Minibinder substitutions against a Knr4/Smi1-like domain-containing protein

The target is a Knr4/Smi1-like domain-containing protein.

Target sequence: MSSELDRVINELKMLSGGESLNVDLPDDALITRYEKDIGFTFPEDYKKALKEVSNVFYGTVELLSVTKDGNYYGELAQALRDARDQGLPEDWLPICEDNGSYYCLVPNGQVRYWTTDGYSDEKWPDLASWIKQVWIESN

Starting binder sequence: HKAFKDMTPDEKVEYVVNHYRYLLEKYLERHGGDDEKATEDMAELAEMRLRQVLGDEYDDVIGR

The two are predicted to dock like this:
């Protein structure tokens, strides 16, 4: 049986109809190097999403990209630097940029919305829930 | 903040345009100024997004 994460990833792929950003999906080797370079260990569900849907172009959001050259417009490492310069806690990982705010993975496995003002009540219990409720259903 | 599905067509256009304008601005800051290719890429992505989210209404909303 597929996990809930597998189910929402497959649903997202079907809805996108094959449309993608002009970047390649990362493989395990790139992800491992990226983790080392930015000093952050990615949760397993997030690594799965990166490898399967991080270039998917659907709805109103896009995942930040993990690329070989590190120079894409929506590059995760750059968004992390920008968010940390604005006060993002060091153990929060931005996964999606929203016009200067960020959806972030936090240490307890939740996704949280973070603003430069530092406040939001918006949270999702896990990545699968965020994909379903924000990426798929809020369109 | 307002969910995208609850926005008017004009609000949806503003949201999408602002998103890619923000990405462009951050990119240009990182790379030391104007970049025609980056500007064209962001305009293309904004158009692609607007066509996707507005569907058949795109021509009526954007600039007929």
């Amino acid at each position: 049986m597929s996990s809930e994460l597998d189910r929402v990833i497959n649903e997202l792929k079907m809805l996108s109809g094959g449309e993608s950003l002009n970047v390649d999906l990362p493989d395990d080797a790139l992800i491992t190097r990226y983790e080392k370079d930015i000093g952050f260990t990615f949760p397993e569900d997030y690594k799965k999403a990166l490898k399967e849907v991080s270039n998917v172009f659907y709805g109103t959001v896009e995942l930040l990209s993990v690329t070989k050259d590190g120079n894409y417009y929506g590059e995760l490492a750059q968004a992390l630097r920008d968010a940390r310069d604005q006060g993002l806690p060091e153990d929060w990982l931005p996964i999606c940029e929203d016009n200067g705010s960020y959806y972030c993975l936090v240490p307890n496995g939740q996704v949280r919305y973070w603003t430069t003002d530092g406040y939001s009540d918006e949270k999702w219990p896990d990545l699968a829930s965020w994909i379903k409720q924000v990426w798929i259903e809020s369109n | 903040h307002k969910a995208f599905k609850d926005m008017t067509p004009d609000e949806k256009v503003e949201y999408v345009v602002n998103h890619y304008r923000y990405l462009l601005e951050k990119y240009l800051e990182r790379h030391g100024g104007d970049d025609e290719k980056a500007t064209e890429d962001m305009a293309e992505l904004a158009e692609m997004r607007l066509r996707q989210v507005l569907g058949d209404e795109y021509d009526d909303v954007i600039g007929r």

None of these binders has been made or assayed, so all structures and binding effects are predictions.

1. H1R and H19K, made in the starting binder, are together predicted to be helpful. Arg1 lies against target Tyr113 as histidine does, but trades a hydrogen bond to target Glu122 for salt bridges with Asp98 and Glu122 and a hydrogen bond to Tyr103. Lys19 settles against target Glu62, which His19 only grazes. Longer, positive side chains plausibly suit this acidic surface, though neither substitution is tested alone. This variant becomes the template.

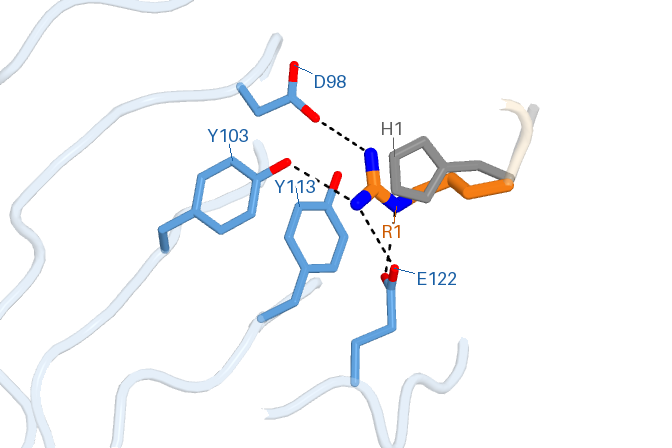
H1R beside target Asp98, Tyr103, Tyr113 and Glu122, with the old side chain gray, the new one orange and target residues blue. Throughout, dashed lines are the polar contacts of just the one model drawn; only those that persist from model to model count as bonds in the text.

2. With K19E and V53M, predicted affinity falls sharply. Binder residue 19 shifts from target Glu62 to Asn99, while Met53 meets target Gly59 more fully than valine does. Binder Asp41 also loses its hydrogen bond to target Tyr73. Glutamate may be repelled by the nearby target acids, but methionine could contribute too.

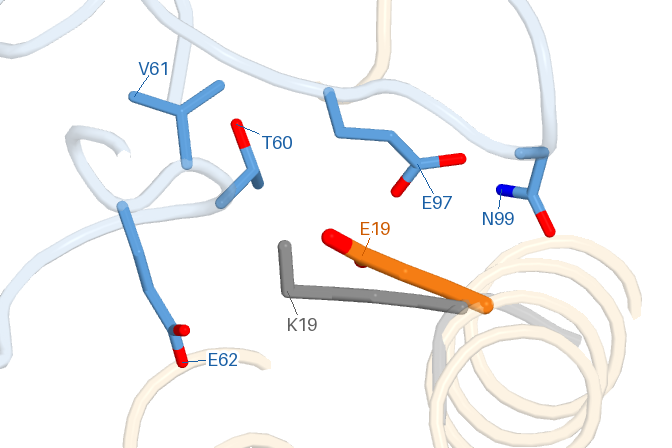
K19E near target Glu62, Glu97 and Asn99.

3. Y15F with Y27N is predicted to be very harmful. Phe15 lacks the hydroxyl for Tyr15's hydrogen bond to target Asp98 and rests on target Thr60 instead. Asn27 still meets target Tyr73, but without an aromatic ring. Either the missing hydroxyl or the smaller packing surface could be responsible.

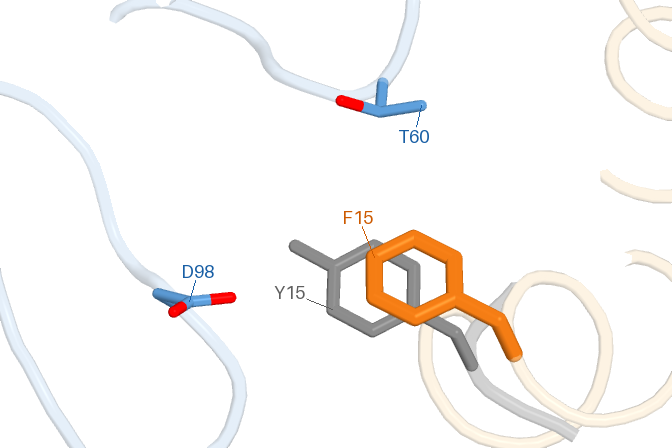
Y15F with target Thr60 and Asp98.

4. K5R and K26R leave predicted affinity about level. Binder residue 5 exchanges a main-chain hydrogen bond with target Ser138 for a bond to the Glu137 backbone. Arg26 forms a salt bridge with target Asp82, which lysine hardly reaches, yet the pair brings no evident benefit and is not kept.

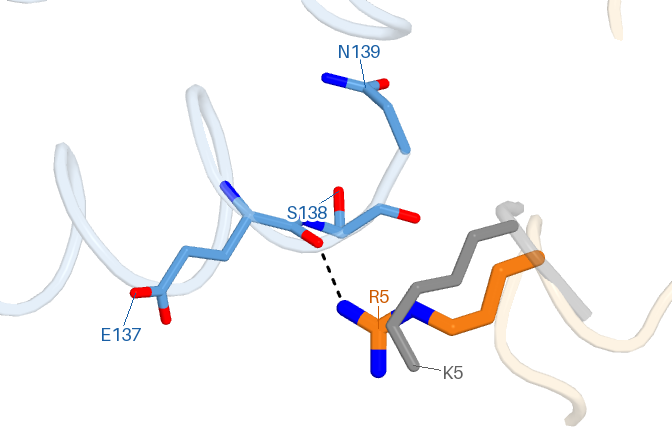
K5R beside target Glu137, Ser138 and Asn139.

5. Combining K26Q and R49I causes a large fall in predicted affinity. Arg49 hydrogen-bonds to the target backbone at Tyr58 and Gly59 and pairs with target Glu62. Nonpolar isoleucine can do neither and retains only contact with target Phe57. Gln26 gives up just a marginal contact with target Asp82, so the loss of Arg49 is the likelier cause.

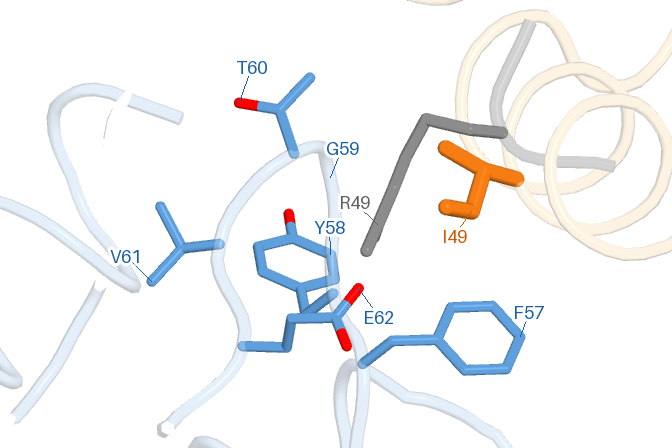
R49I against the target stretch from Phe57 to Glu62.

6. The variant carrying Y22F and D41I is predicted to be harmful. Phe22 keeps tyrosine's contacts with target Glu97, Asn99 and Gly100. Ile41, however, loses aspartate's hydrogen bond and packing with target Tyr73, and binder Ala38 leaves that ring too. The contacts point toward D41I without clearing Y22F.

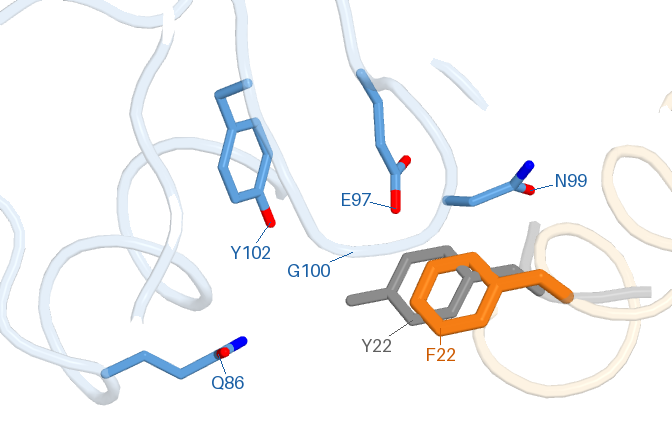
Y22F near target Glu97, Asn99 and Gly100.

7. When Y27I accompanies M42R, predicted affinity falls steeply. In the template, Tyr27 and Met42 both lean on target Tyr73. The variant cannot be placed reliably on the target, so its contacts are unknown. Removing a ring and introducing a charge may spoil the largely nonpolar seat for that tyrosine.

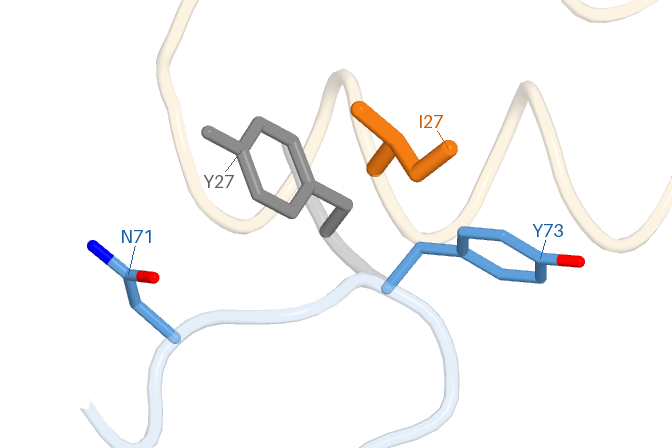
Y27I with target Asn71 and Tyr73.

8. K5H plus N18I is predicted to be harmless, with no gain. His5 preserves lysine's packing and main-chain hydrogen bond with target Ser138, a bond that needs no particular side chain. Ile18, like asparagine, only brushes target Asn99. The template is unchanged.

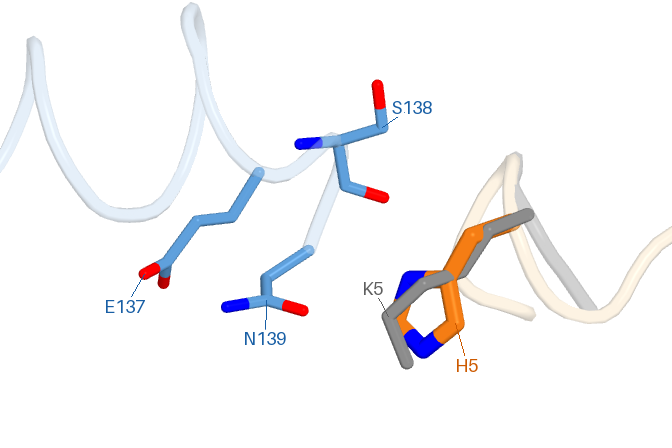
K5H beside target Glu137, Ser138 and Asn139.

9. The reversion R1H, paired with R49Y, is predicted to be strongly harmful. His1 keeps contact with target Tyr103 and Tyr113 but forfeits the salt bridges to Asp98 and Glu122. Tyr49 touches target Phe57 and hydrogen-bonds to Glu62, yet lacks arginine's bonds to the target backbone, and binder Tyr20 loses its hold on target Glu62. Both substitutions may carry a cost.

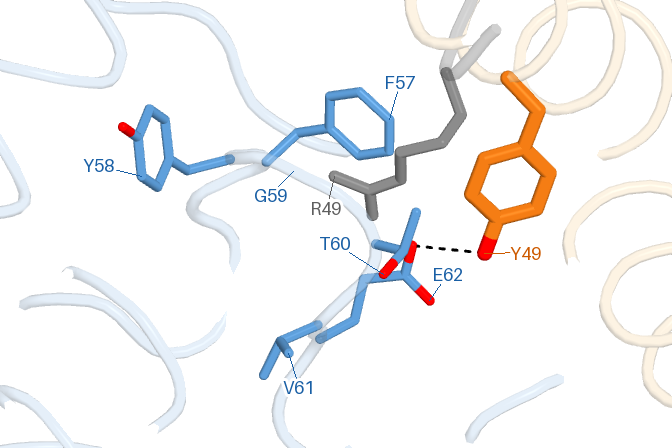
R49Y against target residues Phe57 through Glu62.

10. Predicted affinity changes little with K26R and A38L. Arg26 again pairs with target Asp82. Leu38 does not maintain alanine's contact with target Tyr73, and binder Asp41 disengages from it as well. Gains elsewhere, including binder Leu23 meeting that ring, may compensate, but the Asp41 hydrogen bond appears dispensable here. Neither substitution is retained.

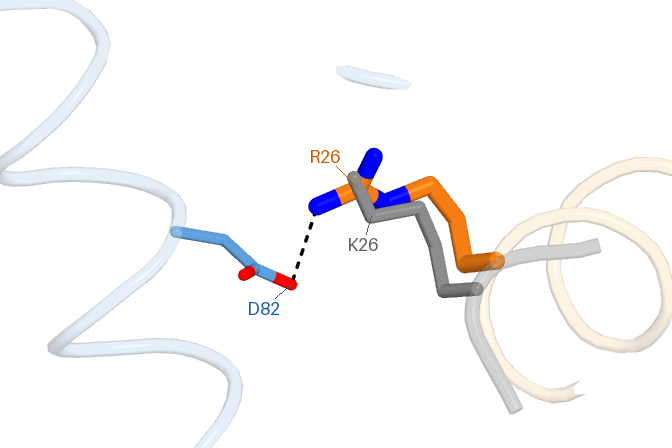
K26R with target Asp82.

11. With L23T and M48R, predicted affinity rises. Arg48 preserves methionine's packing against target Phe57 while adding a salt bridge to target Glu19 and a hydrogen bond to the Ser20 backbone. Its hydrocarbon stem and charged tip seem well matched to a ring with an acid nearby. Thr23 sits against target Tyr73, which leucine only skims, so it may share the credit. This variant is the new template.

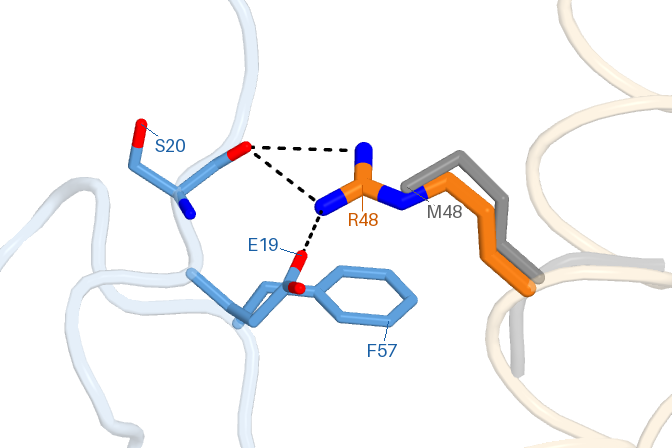
M48R beside target Glu19, Ser20 and Phe57.

12. R48Q and R49V are jointly predicted to be harmful. Gln48 loses arginine's links to target Glu19 and Ser20 and scarcely reaches Phe57. Val49 still touches target Phe57 but drops the bonds to the Tyr58 and Gly59 backbone and to Glu62. Binder Gln52 also lets go of target Phe57. A new salt bridge from binder Lys19 to target Glu62 apparently cannot offset these losses.

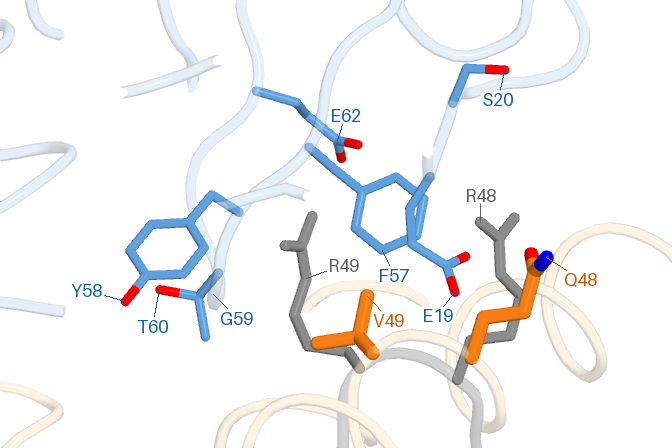
R48Q and R49V near target Glu19, Ser20, Phe57, Gly59 and Glu62.

13. K26R together with K37E is predicted to be neutral. In this template Lys26 already pairs with target Asp82, and arginine extends the pairing to target Glu97. Binder residue 37 stays at the fringe of target Tyr73 with either charge. The extra salt bridge may be worth little in competition with water, and the template stands.

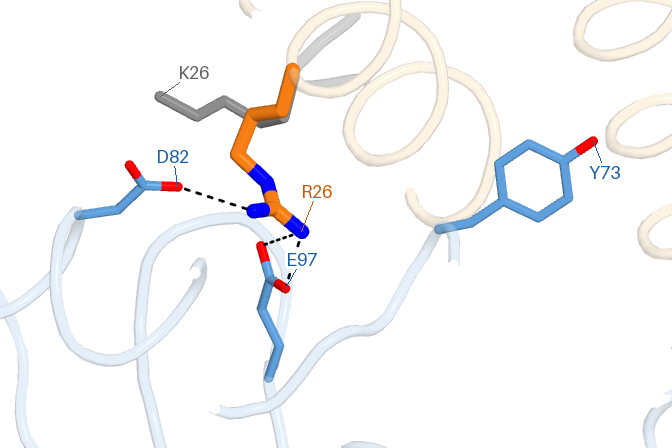
K26R near target Tyr73, Asp82 and Glu97.

14. After K5R and R49K, predicted affinity holds roughly steady. Arg5 engages target Glu137, Ser138 and Asn139, which Lys5 only grazes in this template. Lys49 loses the links to target Glu62 and the Tyr58 backbone, but keeps the packing on Phe57 and Gly59 and the bond to the Gly59 backbone. Isoleucine, tyrosine and valine all lack that bond, which may explain the tolerance of lysine, although Arg5 could be masking a cost. The variant is not carried forward.

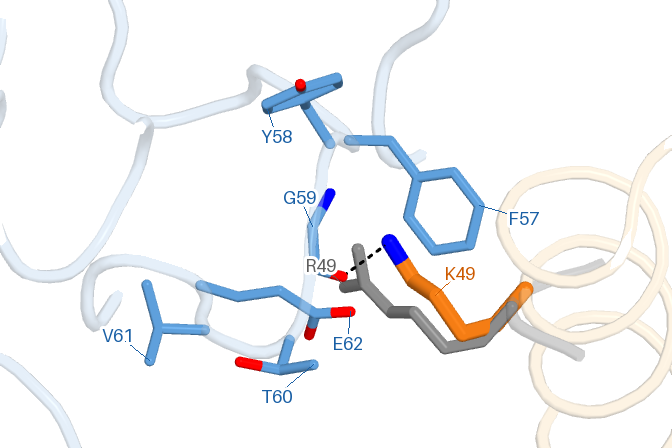
R49K alongside target residues Phe57 through Glu62.

15. K5Q and N18R are predicted to be harmless but no help. Gln5 is as loosely associated with the target's C-terminal residues as lysine is. Arg18 makes fuller contact with target Asn99 than asparagine does, without a hydrogen bond. Both binder positions seem peripheral, and the template remains.

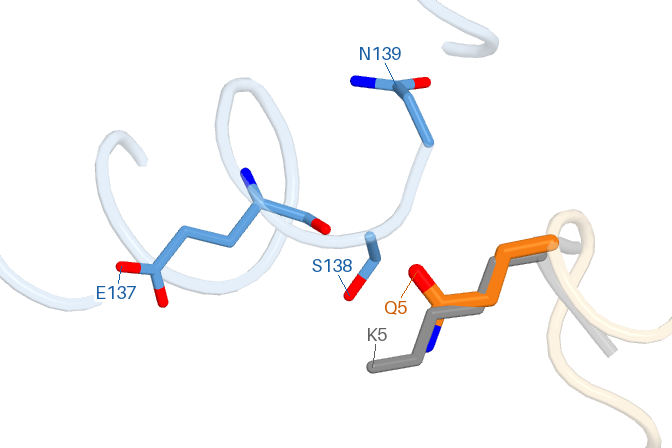
K5Q beside target Glu137, Ser138 and Asn139.

16. With R48V and Q52F, predicted affinity falls. Val48 keeps contact with target Phe57 but loses Glu19 and Ser20. Phe52 lies along target Phe57, Tyr58 and Gly59, giving up glutamine's hydrogen bonds to the backbone there. Nonpolar contact seems a poor replacement for these polar bonds, though each substitution's share is unknown.

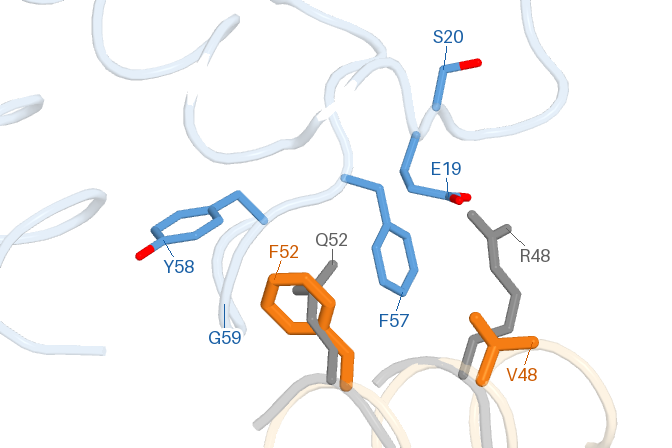
R48V and Q52F with target Glu19, Ser20, Phe57, Tyr58 and Gly59.

The best design overall is variant 11, which carries H1R, H19K, L23T and M48R. Its modelled interface is confident, and its predicted affinity is far above that of the starting binder.

Final binder sequence: RKAFKDMTPDEKVEYVVNKYRYTLEKYLERHGGDDEKATEDMAELAERRLRQVLGDEYDDVIGR

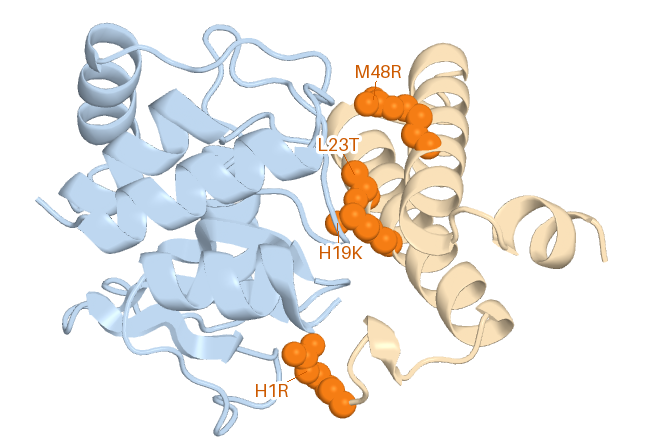
The whole final complex, with the target pale blue, the binder pale orange and the side chains from H1R, H19K, L23T and M48R as orange spheres.

The predictions favor long, positive side chains facing the target's acids: binder Arg1 at target Asp98 and Glu122, Lys19 beside target Glu62, and Arg48 at target Glu19. Along the target loop from Phe57 to Gly59, they favor residues that both pack and hydrogen-bond to the backbone, as binder Arg49 and Gln52 do, with lysine a possible alternative at 49. They also favor keeping binder Tyr27 and Met42 around target Tyr73, accompanied by Thr23 and Asp41, and keeping the hydroxyl of binder Tyr15 for target Asp98.

Binder positions 5, 18, 37 and 38 tolerate the substitutions tried, as 26 tolerates arginine, without predicted gain. The predictions disfavor variants with an acid at binder position 19, uncharged replacements for Arg48 or Arg49, phenylalanine at 15, 22 or 52, isoleucine at 41, arginine at 42, or no ring at 27. Because every variant changes a pair of residues, these preferences at single positions remain inferences.